# A minibinder against a cupin domain-containing protein

The target is a cupin domain-containing protein from Eubacteriales.

Target sequence: MNYIYGKDLTSALDSEYRVYLCGNLKKPQDLKYIHDEKNEMGISHYRKFTADIPHLHTQALEYNYLISGSSKILILDTGEEFVFEEGSIFVIPPMTKYASKHLADTKILFFKSPGGNDKQLIEVDDKVSKWLSAW

Starting binder sequence: NEAKKYYKFIDRIYEKIGKDDPKAEQKLNDLVVAVASGGKHPFYSIEEELESLGEFIKGYDEVDEEDFETANRLLEMAREAKRQ

In silico complex, binder last:
């Protein structure tokens, strides 16, 4: 039986940008996580307004559940913008070029299959750069 | 333009250490916000984020002397822009 107690998870999230719940990490994590060679799950905690480097995933199907806060997703190829609030779930298919930004105090549970980091960065043009600058 | 120089450096450091290290990714994301805001964000300055990143990457063998030289050039560029 493999498990993580809620107290230990909460304590780790108080100080960490991201805590992995399961996966196969190349770098050690203080919180003991569930080893999984196929999938990856974790929680990202954005304490401040945060913008992610625009990217796509080459293979992973990425599920995101907004535990708290709010996120904006910009699909680069179409220009379509989504605004997700607490309780929302969204799925980003592989080969989807997107930018994202998150309000302060945002927590997202993510699940990726397959696991591992398959991000491919996208060149940031002036329009995307401006979009990233603020909510 | 100047922003492209910062993003190119961010991309390079990401490929070397950011893929497998959430703390490195966090540092790079902080710099992205600073750069995207033109250094005018209330919490993110380009100078401060570059100084922080420059110290952080000293702990990584993957980062070479050319990377440190680029970081120093970008830091001086940020300081010069602030003075004007």
């Amino acid at each position: 039986m493999n498990y993580i107690y809620g107290k230990d998870l909460t304590s780790a999230l108080d100080s960490e940008y991201r805590v992995y719940l399961c996966g196969n990490l190349k770098k050690p994590q203080d919180l003991k996580y569930i080893h999984d060679e196929k999938n990856e799950m974790g929680i990202s905690h954005y304490r401040k307004f945060t913008a992610d480097i625009p990217h796509l995933h080459t293979q992973a199907l990425e599920y995101n559940y907004l535990i708290s806060g709010s996120s904006k997703i910009l699909i680069l190829d179409t220009g379509e913008e989504f605004v997700f609030e607490e309780g929302s779930i969204f799925v980003i298919p592989p080969m989807t070029k997107y930018a994202s930004k998150h309000l302060a105090d945002t927590k997202i549970l993510f699940f990726k299959s397959p696991g591992g980091n398959d991000k491919q960065l996208i060149e940031v043009d002036d329009k995307v750069s401006k979009w990233l600058s603020a909510w | 333009n100047e922003a492209k120089k910062y993003y190119k450096f961010i991309d390079r450091i990401y490929e070397k250490i950011g893929k497998d290290d959430p703390k490195a990714e966090q540092k790079l994301n902080d710099l992205v916000v600073a750069v995207a805001s033109g250094g005018k964000h209330p919490f993110y300055s380009i100078e401060e984020e570059l100084e922080s990143l420059g110290e952080f990457i000293k702990g990584y063998d993957e980062v070479d002397e050319e990377d440190f030289e680029t970081a120093n050039r970008l830091l001086e560029m940020a300081r010069e822009a602030k003075r004007q």

All structures and effects described here are predictions, and none comes from a measurement.

## The two contact helices

What E25Y+V32A+S37M produces is weaker predicted binding than the starting design, our first template. On helix 2, binder E25 forms salt bridges with target R18 and K119, which tyrosine exchanges for hydrogen bonds to target D52 and K119. Binder A32 settles against target I53, and M37 against target F49 and S133. Losing the charge pairs may outweigh this added packing, but the three effects cannot be separated.

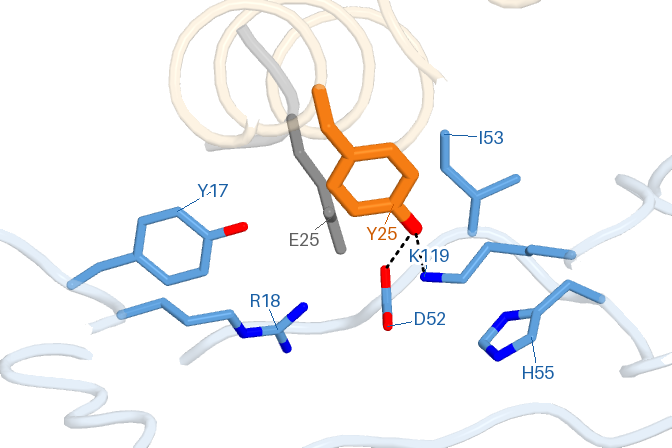
E25Y, with the old side chain in gray, the new one in orange and target residues, including R18, D52 and K119, in blue. Dashes in these pictures mark polar contacts in a single prediction; the text goes by what most predictions agree on, which may be fewer bonds.

It would seem that Y14R leaves predicted affinity far lower. The tyrosine, on helix 1, lies against target I53, K119 and L121 and hydrogen-bonds to target N117. With arginine, the binder cannot be placed reliably. I suspect a flexible positive side chain is a poor replacement for a ring among hydrophobic groups and a lysine.

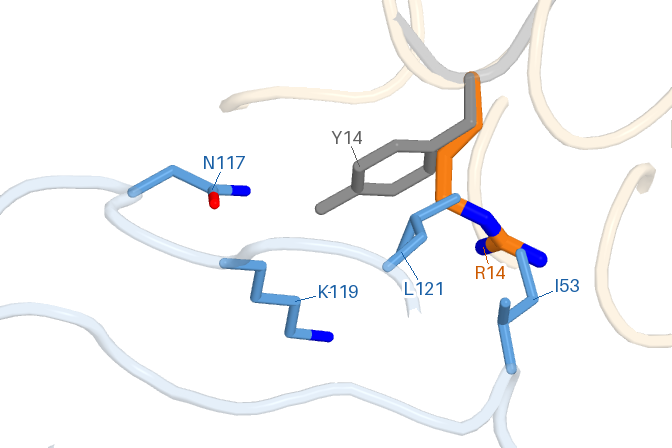
Y14R, laid onto the template's pose, beside target I53, N117, K119 and L121.

For the A36T variant, computed binding strength shrinks sharply. The alanine on helix 2 rests against target L132 and S133. Threonine gives no dependable binding geometry, so it is only an inference that its branched, polar side chain fits badly there.

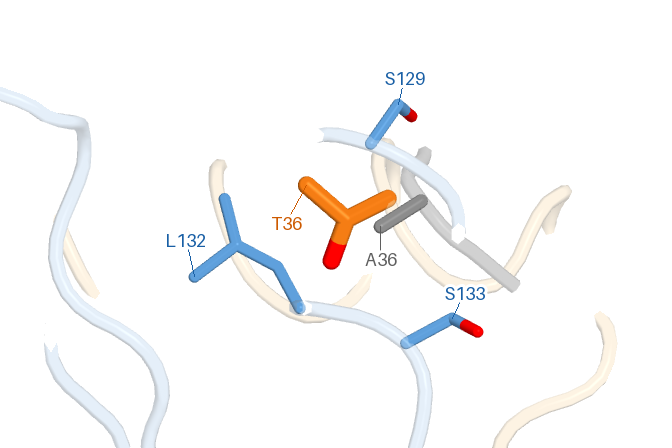
A36T beside target S129, L132 and S133.

E25K produces weaker binding in the prediction. The salt bridges to target R18 and K119 give way to a positive charge near both, and a new bridge from binder K23 to target E16 evidently does not compensate. As with the variant containing E25Y, this suggests that an acid suits position 25.

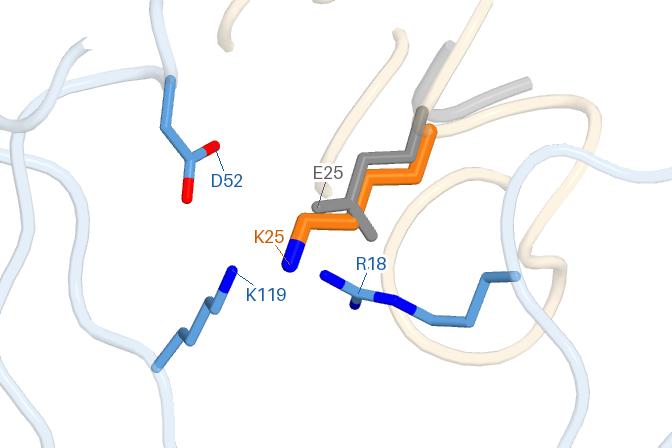
E25K with target R18, D52 and K119.

Y7A appears to leave modelled affinity much lower. On helix 1, the tyrosine covers target V124 and S129 and hydrogen-bonds to that serine. Alanine has neither ring nor hydroxyl, and the complex becomes uncertain, as though an anchor were gone.

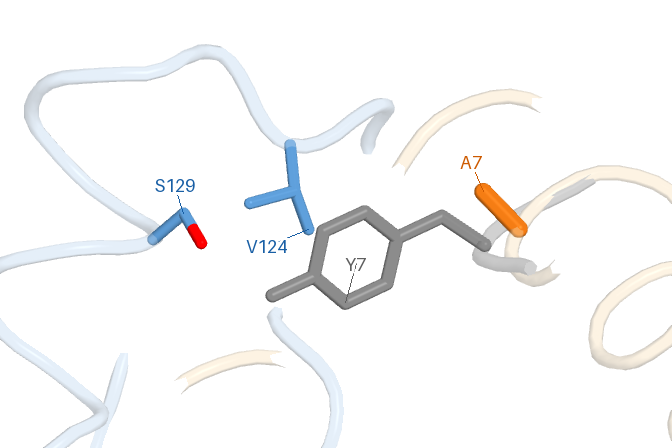
Y7A opposite target V124 and S129.

For the Q26E variant, predicted binding strength grows, and it becomes the template. Both side chains lie against target Y17 from helix 2, while a salt bridge appears elsewhere, between binder K4 and target E123. An acid might suit the neighbourhood of target R18, but the local contacts do not explain the gain.

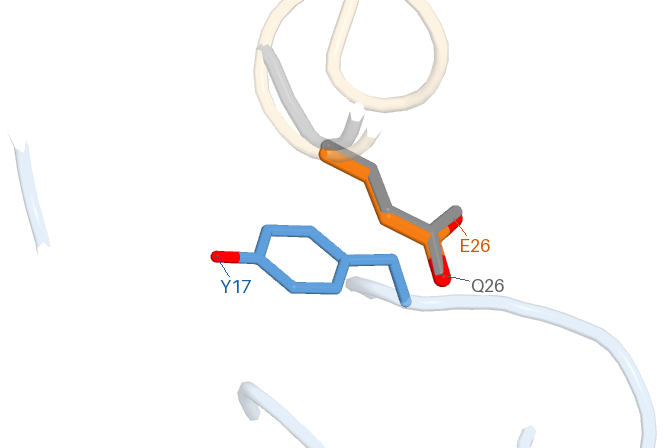
Q26E next to target Y17.

What A36S produces is weaker modelled binding. Serine keeps the contacts with target L132 and S133, reaches target S129 and adds a hydrogen bond to the target backbone at S133. That bond may not repay the cost of stripping water from the hydroxyl, a group that threonine also brings here.

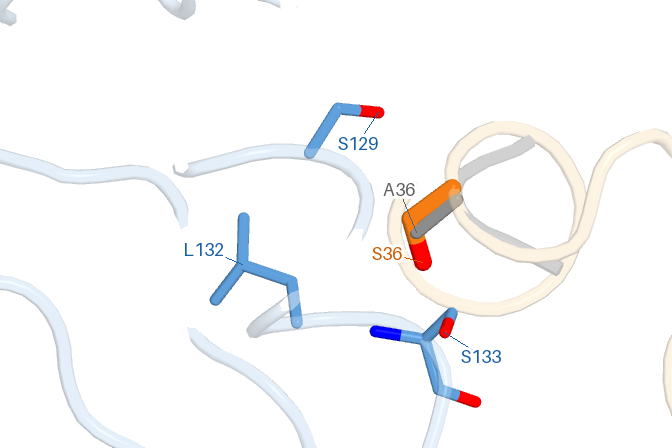
A36S among target S129, L132 and S133.

It would seem that Y7F+D11Y+I57M leaves predicted affinity about where it was, so the template stays. Binder F7 keeps target V124 but loses target S129. Where binder D11 meets only target L121, Y11 also reaches target I53 and I122, hydrogen-bonding to the latter's backbone. Position 57, on helix 3, has no lasting contact either way. Gains and losses may cancel, or each may be small.

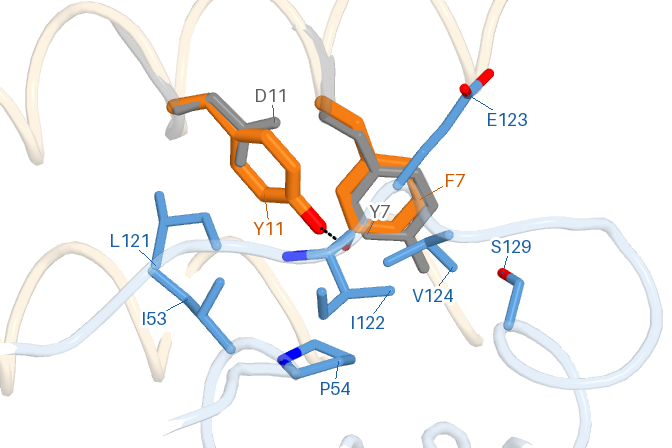
D11Y and Y7F with target I53, L121, I122, V124 and S129.

With Y7F alone, computed binding strength persists, and the template keeps its tyrosine. Phenylalanine still lies against target V124 and S129, without the hydrogen bond. Set beside Y7A, this argues that the ring matters much more than the hydroxyl.

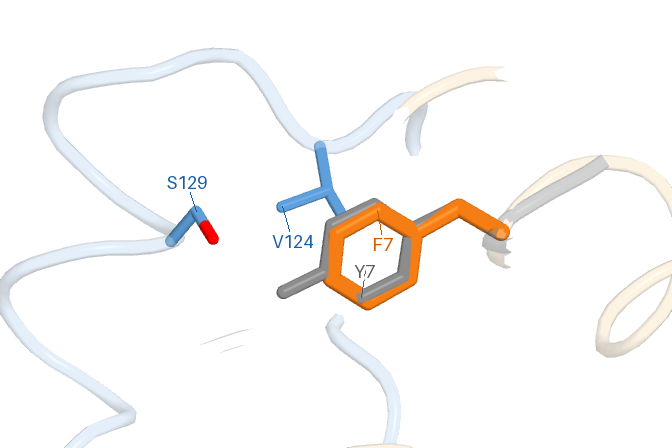
Y7F against target V124 and S129.

## The binder's loops and the polar patch

What F43D produces is tighter predicted binding, and the substitution is carried forward. The loop phenylalanine has no stable contact with the target, and aspartate only grazes target K48. A negative charge near that lysine could help, but the contacts offer no clear explanation. Indeed, the salt bridges from binder K4 to target E123 and binder D30 to target K48 disappear.

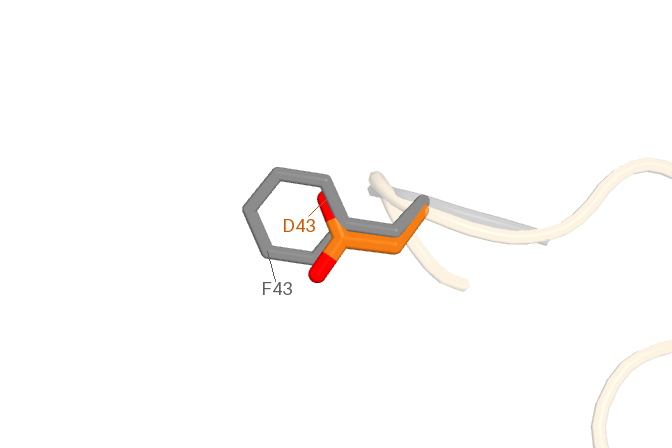
F43D, with no target residue near enough to be drawn.

Y14W+D21Q+N29K seems to leave computed affinity lower. Binder W14 stays against target K119 and L121 but lacks the hydrogen bond to target N117, and Q21 in the binder's loop all but leaves target K27. Binder N29 hydrogen-bonds to target Y17, D52 and the backbone of I53. Lysine loses the backbone bond and forms a salt bridge with target D52, but sits near target R18 and K119. Repulsion there is one possible cost among several.

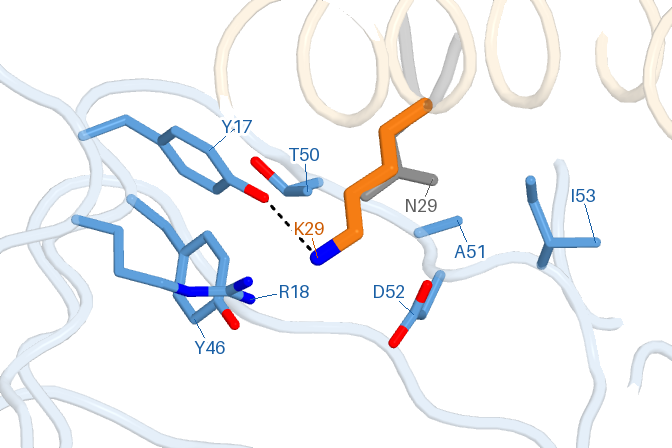
N29K with target Y17, R18, T50, D52 and I53.

For the N1K+P22M+E26Y variant, expected binding strength shrinks. Binder position 1 gives up its hydrogen bond to target D126, while M22 meets target R18 as proline does. Binder Y26 spreads beyond target Y17 to R18 and Y46, hydrogen-bonding to the arginine, but binder N29 loses its bond to target Y17. Removing the acid at 26 may contribute, though this variant does not isolate it.

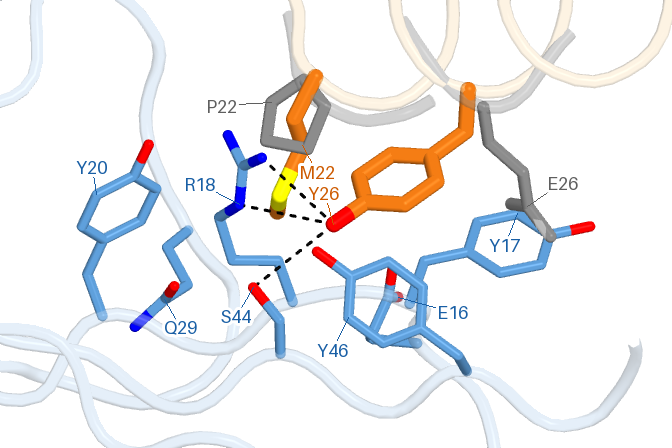
E26Y and P22M near target Y17, R18 and Y46.

## Helix 1 along the target's surface

A3I+D11Y+R12K produces tighter modelled binding, and all three helix 1 substitutions enter the template. Binder I3 brushes target S129, where alanine has no regular contact, and position 12 stays out of the interface. Replacing binder D11, which meets only target L121, tyrosine lies along target I53 and L121 through V124, with hydrogen bonds to the target backbone at I122 and V124. It is tempting to credit the tyrosine, but it does not arrive alone.

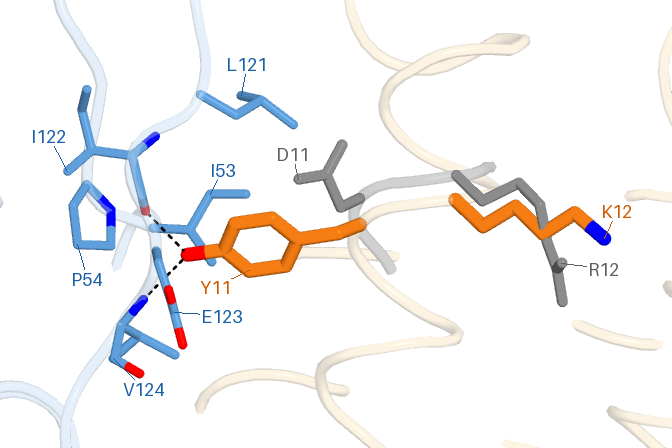
D11Y and R12K with target I53 and L121 through V124.

It would seem that Y11A leaves predicted affinity essentially where it was, and Y11 stays in the template. Alanine only skims target I53 and L121 and loses both backbone bonds. Meanwhile binder Y14 regains its hydrogen bond to target N117, and binder E25 its bridge to target K119. Either these shifts compensate, or the tyrosine contributes less than its broad footprint suggests.

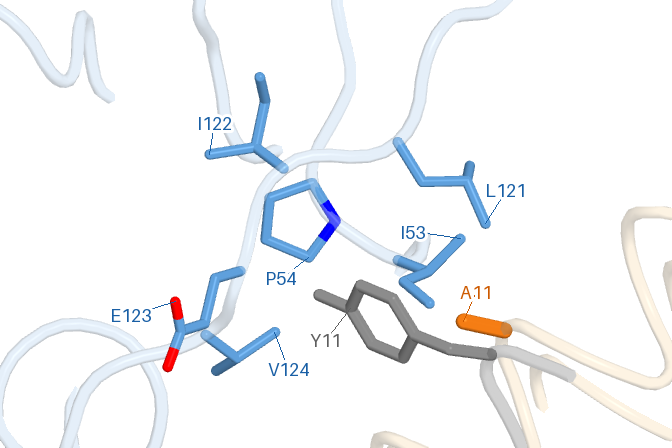
Y11A beside target I53, L121, I122 and V124.

## Helix 2 and its flanking residues

For the A36Q variant, predicted binding strength falls steeply. Glutamine still meets target L132 and S133, but binder Y7 parts from target S129, and binder Y11 loses its bond to the backbone of target V124. The longer, polar side chain plausibly disturbs the seating of helix 1. With serine and threonine, it points to a site that prefers something both small and nonpolar.

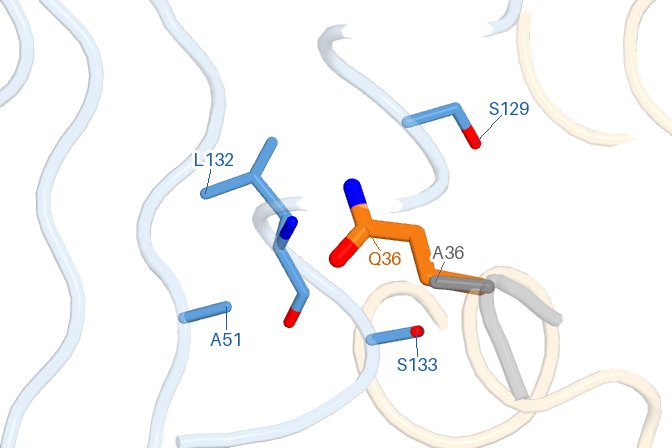
A36Q among target A51, S129, L132 and S133.

What D20A produces is practically unaltered computed binding, and it is not retained. At the end of helix 1, aspartate makes a salt bridge with target K26 and a hydrogen bond to target N117, whereas alanine has only glancing contact with target K27 and N117. Those polar interactions may be worth little more than the ones with water that they replace.

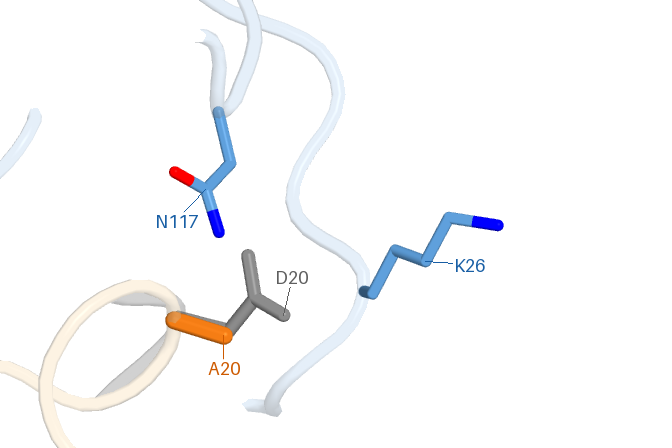
D20A near target K26 and N117.

D21Y+E26I+H41T appears to leave modelled affinity far lower. Binder position 21 trades a salt bridge with target K27 for a hydrogen bond, and I26 keeps the contact with target Y17. In the binder's loop, H41 lightly touches target F49 and S133, and threonine only the serine. Removing two acids near a basic part of the target may be costly, but no single substitution can be blamed.

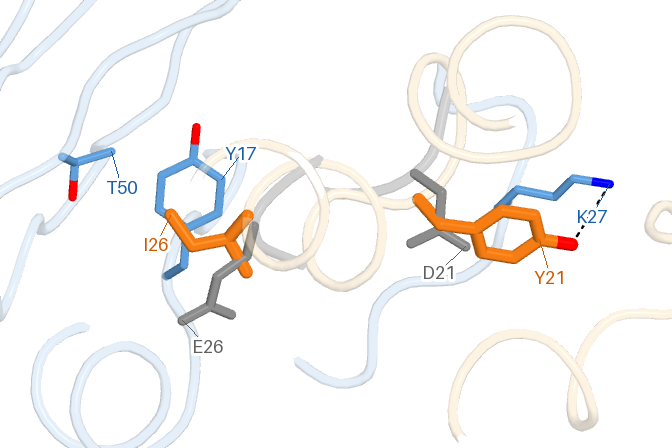
E26I and D21Y with target Y17, K27 and T50.

For the V33L variant, expected binding strength shrinks. Valine on helix 2 sits against target F49, T50 and A51. Leucine keeps only the first of these and reaches target S133 instead, so the shorter side chain probably matches this surface better.

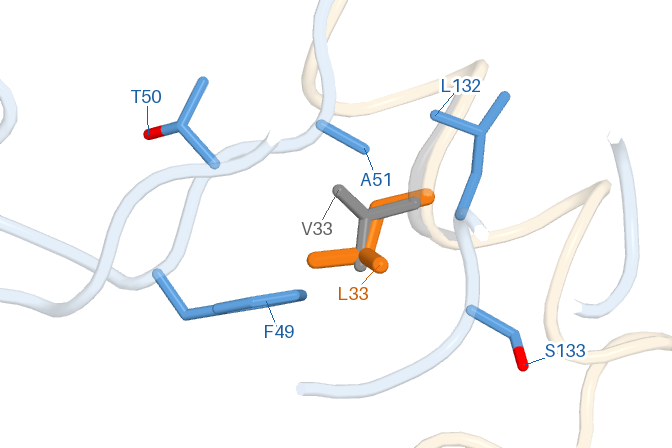
V33L with target F49, T50, A51 and S133.

## The interface as a whole

The best design carries A3I+D11Y+R12K+Q26E+F43D. It is predicted to bind far better than the starting design, with a confidently modelled interface.

Final binder sequence: NEIKKYYKFIYKIYEKIGKDDPKAEEKLNDLVVAVASGGKHPDYSIEEELESLGEFIKGYDEVDEEDFETANRLLEMAREAKRQ

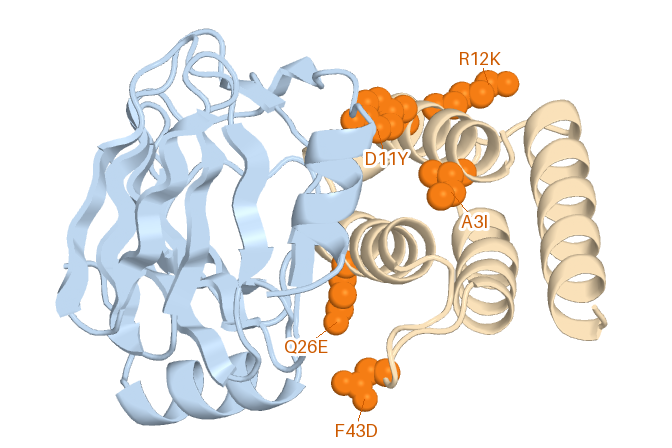
The final complex, with the target in pale blue, the binder in pale orange and side chains that differ from the start as orange spheres.

On helix 1, the predictions favor an aromatic ring at binder position 7, either tyrosine or phenylalanine, against target V124 and S129, and tyrosine at 14 against target I53 and L121. On helix 2 they favor compact nonpolar residues: valine at 33 against target F49 through A51, and alanine at 36 against target L132 and S133.

They also favor acids at binder position 25, paired with target R18, at 26 beside target Y17, and at 43 near target K48, although the reasons for the last two are uncertain. Asparagine is the cautious choice at 29, where the only alternative comes with other substitutions. Positions 11 and 20 tolerate alanine despite their contacts.

The predictions argue against removing the ring at 7, placing a positive charge at 14 or 25, lengthening the side chain at 33, or adding bulk or polarity at 36, even when the substitution brings a new contact.